A protein rich in aspartate and glutamate poses a problem of water. Its carboxylates are well solvated, and a binder that covers them must replace the hydrogen bonds it strips away while also fitting the nonpolar groups between them. The target here was such a protein, a GNAT family N-acetyltransferase from Bacillota, and the binder was a nanobody. All structures and binding changes described below were predicted by computation, and none was measured.

Target sequence: MTELKLKDIIEEDSYNSYEFEIYADGEKVGAANVMAENEDDDHAYVERIDINSGQQNRGYGTDALRQLSDKWYGIEIAPDNPDAQRLYARLGEESSWEDACYIDQGYGVYRI

Starting nanobody: QVQLQESGGGLVQAGGSLRLSCAASGTTRRILIMGWYRQAPGKEREFVATISSIGSTLYADSVKGRFTISRDNAKNTVYLQMNSLKPEDTAVYYCAVLVFSRRSQRYWGQGTQVTVSS

Modelled complex:
């Protein structure tokens, strides 16, 4: 189980960038950067999610993504490797969002 | 409306190289993902490569190691460097972008022909 701690909000003209730190058992295990128009928006794009080297493959990224999806009622994310692509495809299939599991003609973008 | 202009296609001998470009205009919103797709006669359109606004890339297995995608965020332009071209790479190549919005919007170019002769 992870805890997300919002550390910064960077305001832009057409969206905000939300910077989170990811904790497990009180230890920082990663970070995420999320784009949304505001905190009350009903979708967001995860621009970056990183789990610290040596702490990967423990479900921390998955747990963090689920919490982010719950917060914004769905998120969009693009994988940068095959393991990430398989994970995001599975999470999209498990989601209850109306248009979950979104592979738009090979964009490599998933909604989870 | 977002407009996409592809360029750089043409005829090339097998083993040769081409560089495709695609410039996006008509929006001030952030372009999240830029990418390339291709469609050969009688086949479905297939994914080639994508690049995110922070530089993360994804490639189809059939082009990995031969093609390189890059982007210039200041120009809203994406590039595809295609090396070691094979006749099987012959297709119309389409640029596509995903623009950030409440329901992120997808836009496609009109395509540029790449023909690789043996």
């Amino acid at each position: 189980m992870t805890e997300l701690k919002l550390k910064d909000i960077i305001e832009e003209d057409s969206y905000n960038s939300y910077e989170f730190e990811i904790y497990a058992d009180g230890e920082k295990v990663g970070a995420a950067n999320v784009m949304a128009e505001n905190e009350d928006d009903d979708h967001a794009y995860v621009e970056r999610i990183d789990i610290n080297s040596g702490q990967q493959n423990r479900g921390y990224g998955t747990d963090a993504l689920r919490q982010l999806s719950d917060k914004w009622y769905g998120i969009e994310i693009a994988p940068d490797n095959p393991d990430a692509q398989r994970l995001y495809a599975r999470l999209g299939e498990e989601s209850s969002w109306e248009d979950a599991c979104y592979i738009d003609q090979g964009y490599g973008v998933y909604r989870i | 409306q977002v407009q996409l202009q592809e360029s750089g296609g043409g005829l090339v001998q097998a083993g040769g190289s081409l560089r495709l470009s695609c410039a996006a205009s008509g929006t001030t919103r952030r372009i999240l993902i830029m990418g390339w797709y291709r469609q050969a006669p009688g086949k479905e359109r297939e994914f080639v490569a994508t690049i995110s606004s922070i530089g993360s890339t994804l490639y189809a297995d059939s082009v990995k190691g031969r093609f390189t995608i890059s982007r210039d965020n200041a120009k809203n332009t994406v590039y595809l460097q295609m090396n070691s071209l094979k006749p099987e790479d012959t297709a119309v190549y389409y640029c596509a972008v995903l623009v950030f919005s409440r329901r992120s919007q997808r836009y496609w170019g009109q395509g540029t022909q790449v023909t690789v002769s043996s």

Residues were numbered sequentially along each chain, without an antibody numbering scheme. Each variant was made from the running best and compared with it. Initially that was the starting nanobody, for which no reliable binding position was found.

Changing Leu32 to Phe in CDR1, with Ser56 to Ile and Leu58 to Phe in CDR2, gave a variant flagged as probably looser than the running best. All three changes added nonpolar bulk, but neither design settled convincingly on the target, so no contact could explain the loss.

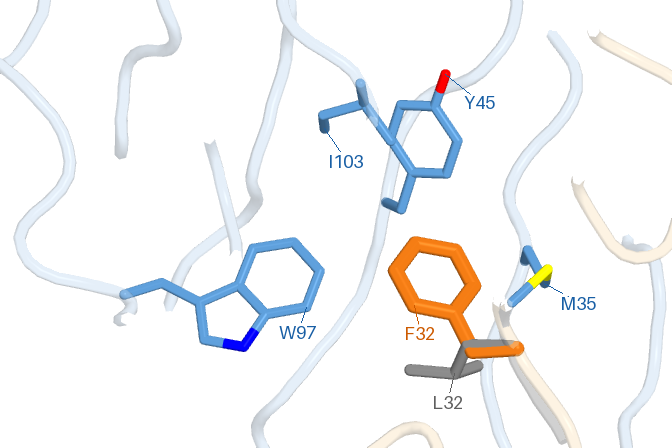
Leu32 to Phe near target Met35, Tyr45, Trp97 and Ile103, with the old binder laid onto the new pose, the old side chain gray, the new one orange and target residues blue. The close-ups each come from a single predicted structure, whose polar contacts are dashed; a bond that most other predictions lack is treated as absent in the text.

Binding was evaluated for Leu58 to Ile in CDR2, with Phe100 to Gln and Arg102 to Ser in CDR3, which together hurt predicted binding. CDR3 gave up an aromatic ring and a positive charge, both plausibly useful on this target, but the placement remained too uncertain to tell.

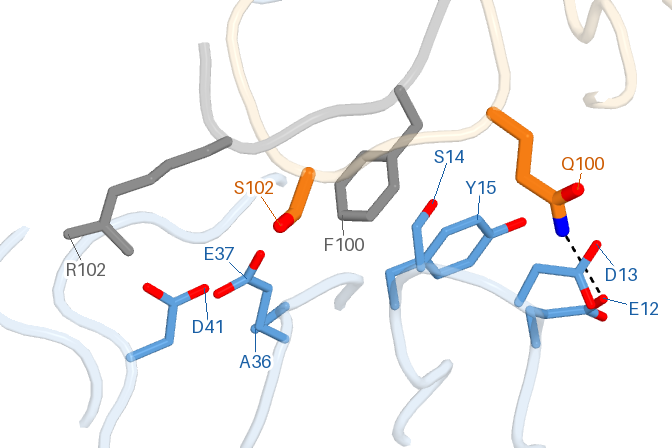
Phe100 to Gln and Arg102 to Ser, with target Tyr15, Ala36, Glu37 and Asp41.

For Ser53 to Arg in CDR2, with Arg103 to Pro and Ser104 to Lys in CDR3, predicted affinity went down. The binder gained net positive charge without finding a dependable position, which suggested that opposing the target's overall charge was not enough.

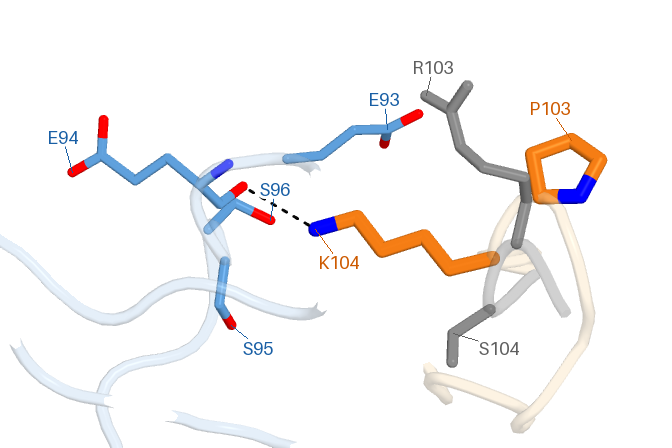
Arg103 to Pro and Ser104 to Lys near target Glu93, Glu94, Ser95 and Ser96, with the old binder laid onto the new pose.

In the variant combining Ile33 to Leu in CDR1 with Ser53 to Glu and Leu58 to Arg in CDR2, predicted recognition of the target was poorer. Again there was no trustworthy interface from which to read a cause, and the starting nanobody remained the running best.

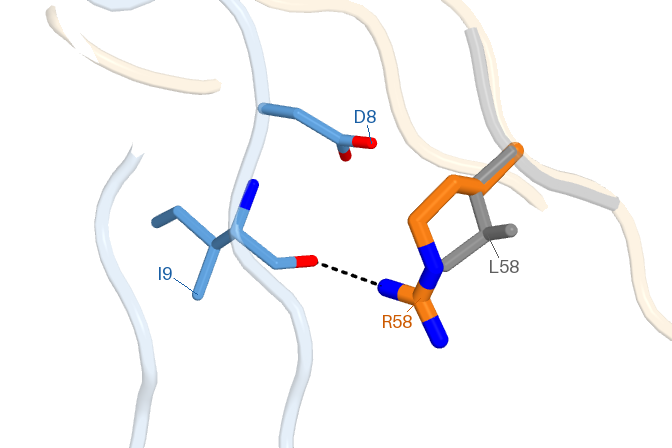
Leu58 to Arg near target Asp8 and Ile9, with the old binder laid onto the new pose.

The binder was next changed by Leu98 to Ile in CDR3, and what followed was a predicted enhancement. A credible complex emerged, with Ile98 resting against the target's Val109. Isoleucine has the volume of leucine but branches closer to the backbone, which may have improved that fit or steadied the base of the loop. The change was carried forward.

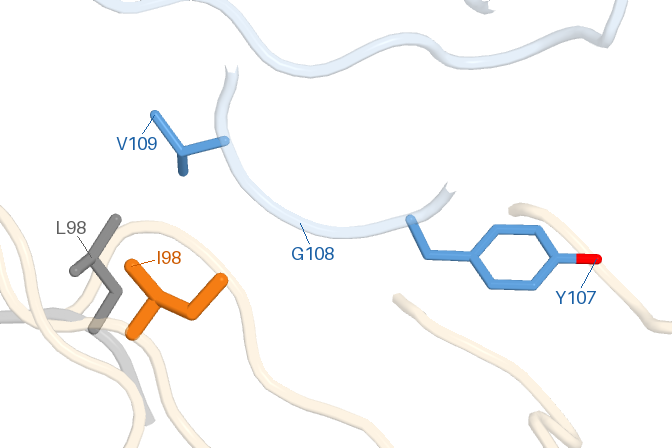
Leu98 to Ile, with target Tyr107, Gly108 and Val109.

Arg30 to Lys and Leu32 to Ile, both in CDR1, were flagged together as probably tighter than the running best. Like the arginine, Lys30 formed a salt bridge with the target's Glu47, hydrogen-bonded to its Tyr15 and lay against Tyr15 and Met35. Ile32 retained the leucine's contact with target Met35 and Tyr45. Elsewhere, the binder's Arg45 and Phe47 lost backbone hydrogen bonds to the target's Gln105. The contacts thus did not explain the gain, but both changes were kept.

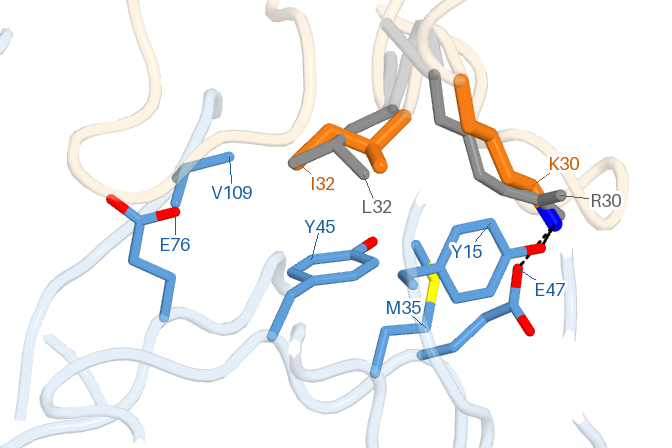
Arg30 to Lys and Leu32 to Ile, with target Tyr15, Met35, Tyr45 and Glu47.

Binding was evaluated for Ile33 to Val in CDR1, which neither helped nor hurt in the prediction. Isoleucine had packed against the target's Ala78, whereas the shorter valine only grazed Tyr45, Ala78 and Val109. A new backbone hydrogen bond from the binder's Ser104 to the target's Glu76 may have offset the lighter packing. Ile33 stayed.

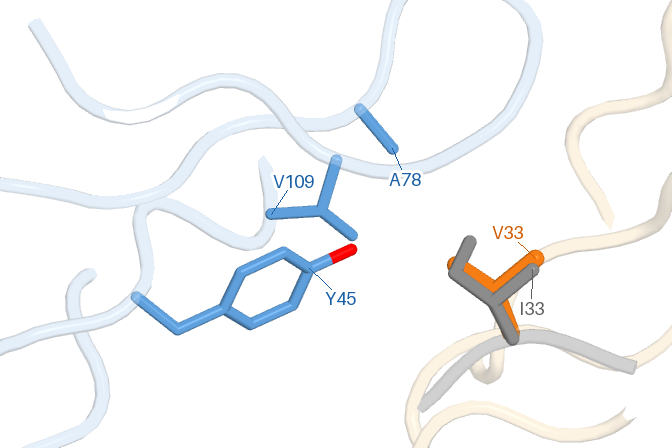
Ile33 to Val, with target Tyr45, Ala78 and Val109.

For Thr50 to Tyr and Ser56 to Gly in CDR2, with Arg106 to Asp in CDR3, predicted affinity went up sharply. Thr50 had scarcely reached the target's Tyr107, but Tyr50 packed against Tyr107 and Gly108 and hydrogen-bonded to the backbone of Pro79. Gly56, like the serine, only brushed target Asp80. Asp106 gave up the arginine's salt bridge to target Asp104 and lay lightly against Ile103. The binder's framework Tyr37 gained packing on both those residues, and its Ile98 on Ile103. The tyrosine's longer reach was a plausible source of the gain, although this variant did not isolate it. All three changes were carried forward.

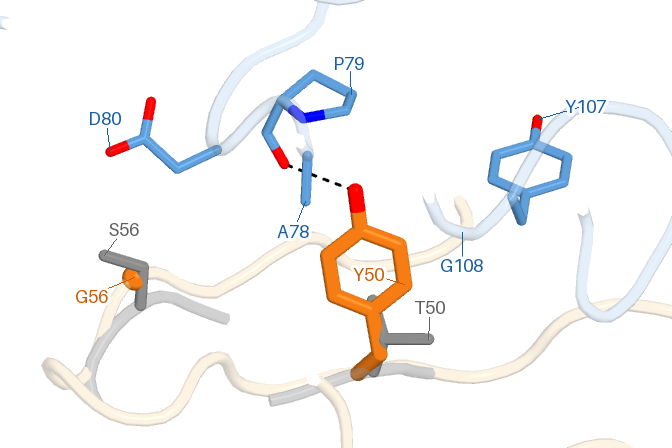
Thr50 to Tyr and Ser56 to Gly, with target Pro79, Asp80, Tyr107 and Gly108.

In the variant with Lys30 to Thr, Arg102 to Asp and Asp106 to Leu, predicted recognition was poorer. Thr30 still touched the target's Met35 but lost Tyr15 and the salt bridge to Glu47. Arg102 had paired with target Asp41 and Asp42, whereas Asp102 kept only the backbone hydrogen bond to His43 and put a negative charge near Glu37. Leu106 packed on target Ile103, but the binder's Tyr37 and Trp108 ceased to do so. Lost charge pairing probably contributed, and the variant was set aside.

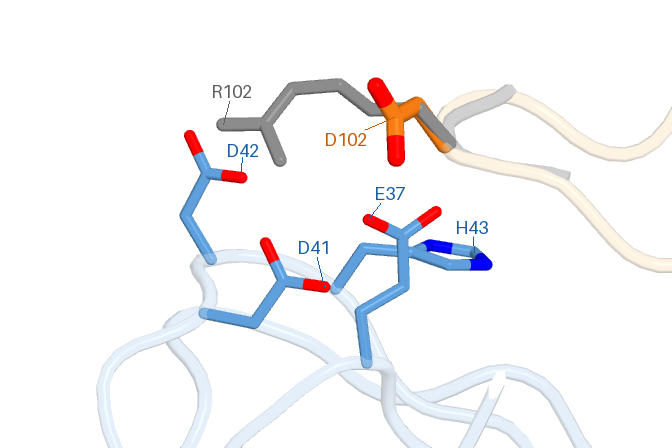
Arg102 to Asp, with target Glu37, Asp41, Asp42 and His43.

The binder was then changed by Lys30 to Tyr, Tyr50 to Leu and Thr57 to Tyr, and what followed was a severe predicted impairment. The complex could no longer be placed reliably. Tyrosine lacked the charge that Lys30 had offered the target's Glu47, and leucine lacked the hydroxyl that Tyr50 had offered the Pro79 backbone. Thr57, in CDR2, had only skimmed target Asp80 and Asn81. The blame could not be apportioned.

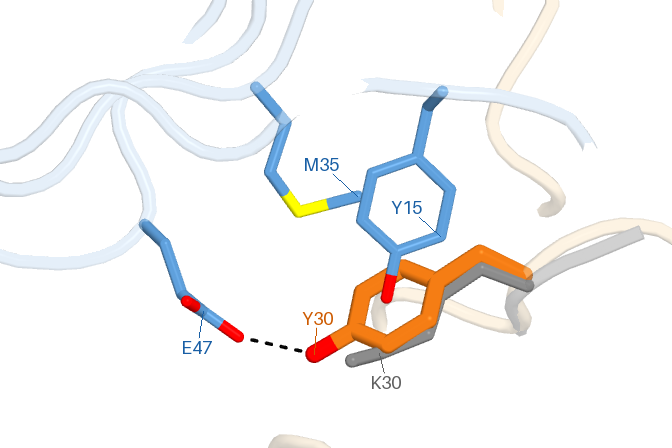
Lys30 to Tyr, with target Tyr15, Met35 and Glu47.

Tyr50 to Val and Ser53 to Pro were flagged together as probably much looser than the running best. Val50 made only faint contact with the target's Tyr107, and Pro53, near Tyr45 and Glu47, could not replace the serine's hydrogen bond to Glu47. The nanobody shifted, its Tyr37 leaving target Ile103 and Asp104 and its Phe47 leaving Tyr107. Removing both CDR2 hydroxyls, along with the ring, seemed to disturb the framework's seating too.

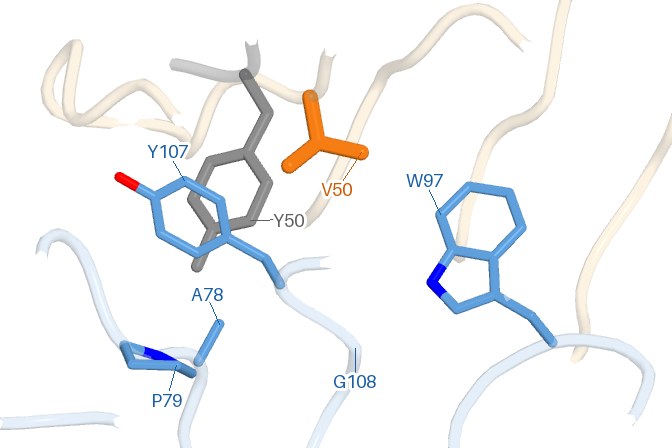
Tyr50 to Val, with target Ala78, Pro79, Tyr107 and Gly108.

Binding was evaluated for Ile32 to Trp, Ile33 to Met and Arg102 to Thr, which hurt predicted binding badly. The isoleucines had rested on the target's Tyr45 and Ala78, respectively, and Arg102 had engaged Asp41, Asp42 and His43. No reliable complex remained. Crowding by tryptophan and loss of the arginine's charge were both possible causes.

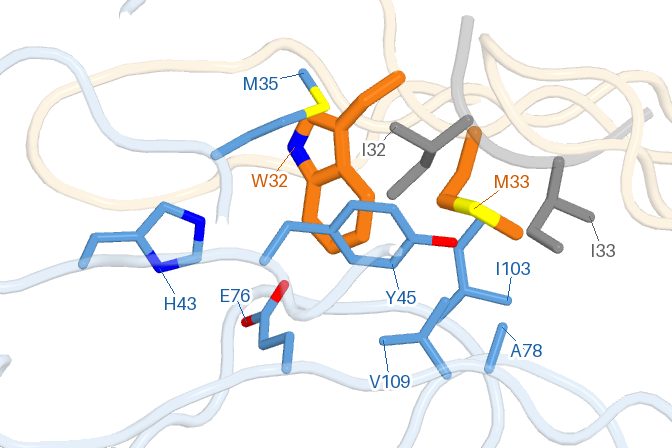
Ile32 to Trp and Ile33 to Met, with target Met35, Tyr45, Ala78 and Val109.

For Ile54 to Thr, Gly56 to Ile and Asp106 to Glu, predicted affinity went down sharply. In CDR2, Ile54 had lain across the target's Glu47 and Arg48; threonine stayed on Glu47 and hydrogen-bonded to its backbone, but lost Arg48. Ile56 packed on target Asp80, while Glu106 merely brushed Tyr102 and Ile103. The binder's Ile32 gained contact with target Met35, but Ile33 left Ala78, Ser53 lost its hydrogen bond to Glu47, and Tyr37 lost one to the Tyr107 backbone. The new contacts apparently came at the expense of a better overall fit.

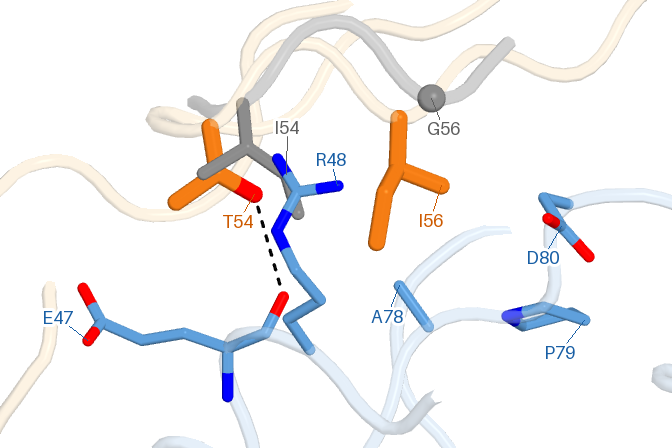
Ile54 to Thr and Gly56 to Ile, with target Glu47, Arg48 and Asp80.

In the Tyr50 to Met variant, predicted recognition was poorer. Methionine packed against the target's Pro79 and Gly108, and the binder's Ile32 gained contact with Met35, but the packing on Tyr107 and the hydrogen bond to the Pro79 backbone were gone. This change stood alone, so it showed that the model preferred tyrosine here, presumably because a flexible nonpolar chain could not replace a ring tipped with a hydroxyl.

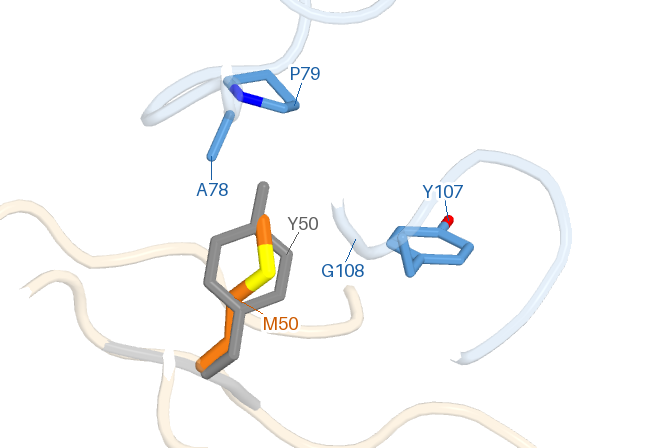
Tyr50 to Met, with target Ala78, Pro79, Tyr107 and Gly108.

The binder was changed in CDR3 by Ser101 to Ala, Ser104 to Asp and Gln105 to Lys, and what followed was a predicted enhancement. Ala101 preserved the backbone hydrogen bond to the target's His43. Asp104 lost the serine's hydrogen bond to target Glu76 and found no lasting partner. Lys105, replacing an unengaged glutamine, formed a salt bridge with Glu76 and both packed against and hydrogen-bonded to target Tyr102. The binder's Phe100 gained packing on target Ala44, its Arg102 traded a backbone hydrogen bond to His43 for packing, and its Arg29 lost a salt bridge to Glu37. The lysine offered the likeliest explanation, though it was not tested alone. All three changes were kept.

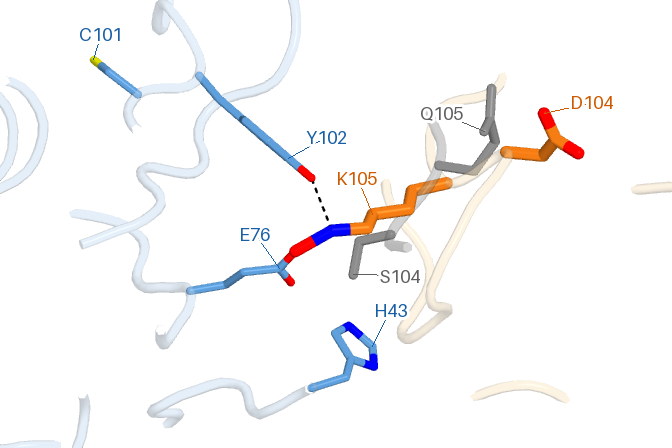
Gln105 to Lys and Ser104 to Asp, with target His43, Glu76 and Tyr102.

Tyr50 to Ser, Gly56 to Tyr and Asp106 to Trp were flagged together as probably much looser than the running best. Tyr50 had packed against the target's Ala78, Pro79 and Gly108 and bonded to the Pro79 backbone. Serine, despite its hydroxyl, made no lasting contact, presumably being too short. Tyr56 packed on target Asp80 and Trp106 grazed Ile103 and Tyr107, but these peripheral rings did not make up the loss.

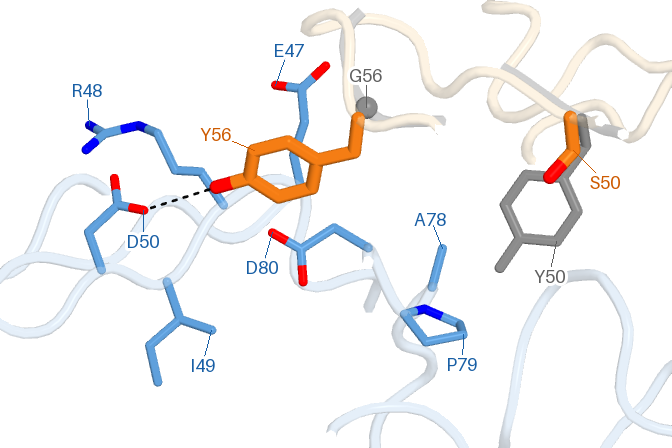
Tyr50 to Ser and Gly56 to Tyr, with target Ala78, Pro79 and Asp80.

The best design overall therefore carried Lys30, Ile32, Tyr50, Gly56, Ile98, Ala101, Asp104, Lys105 and Asp106 in place of the starting residues. Its interface was modelled with confidence, and its predicted binding was far better than that of the start.

Final nanobody: QVQLQESGGGLVQAGGSLRLSCAASGTTRKIIIMGWYRQAPGKEREFVAYISSIGGTLYADSVKGRFTISRDNAKNTVYLQMNSLKPEDTAVYYCAVIVFARRDKDYWGQGTQVTVSS

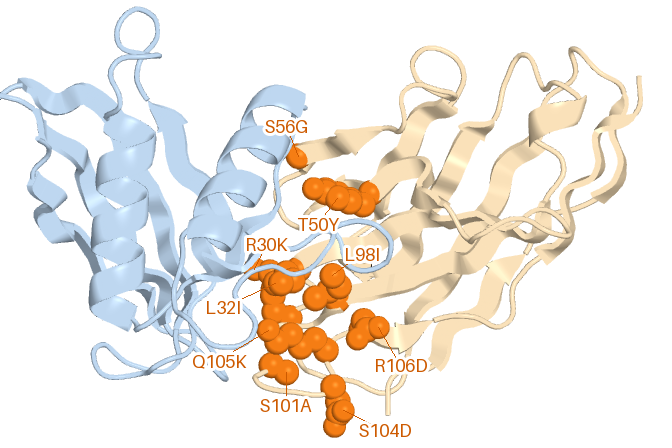
The whole final complex, with the target pale blue, the binder pale orange and side chains that differ from the start shown as orange spheres.

For this target, the predictions favored positive charges placed against particular carboxylates: the binder's Lys30 at the target's Glu47, Arg102 at Asp41 and Asp42, and Lys105 at Glu76. They favored tyrosine at binder position 50, where it reached target Ala78, Pro79 and Gly108 and bonded to the backbone, and a small hydrogen-bond donor, Ser53, beside target Glu47. Compact aliphatic residues supplied much of the packing, with the binder's Ile32 on the target's Met35 and Tyr45, Ile33 on Ala78, Ile54 on Glu47 and Arg48, Leu58 on Asn81 and Ile98 on Val109. Valine was tolerated at 33. In CDR3, the ring of Phe100 lay among target Tyr15, Met35, Ala36, His43, Ala44 and Tyr45, while position 101 engaged His43 through the backbone and needed no more than alanine.

The predictions argued against replacing Tyr50 with a shorter or purely nonpolar side chain. With less certainty, because the changes came in groups, they also disfavored losing the positive charge at binder position 30 or 102, putting proline at 53, and adding bulk at 32 or 56.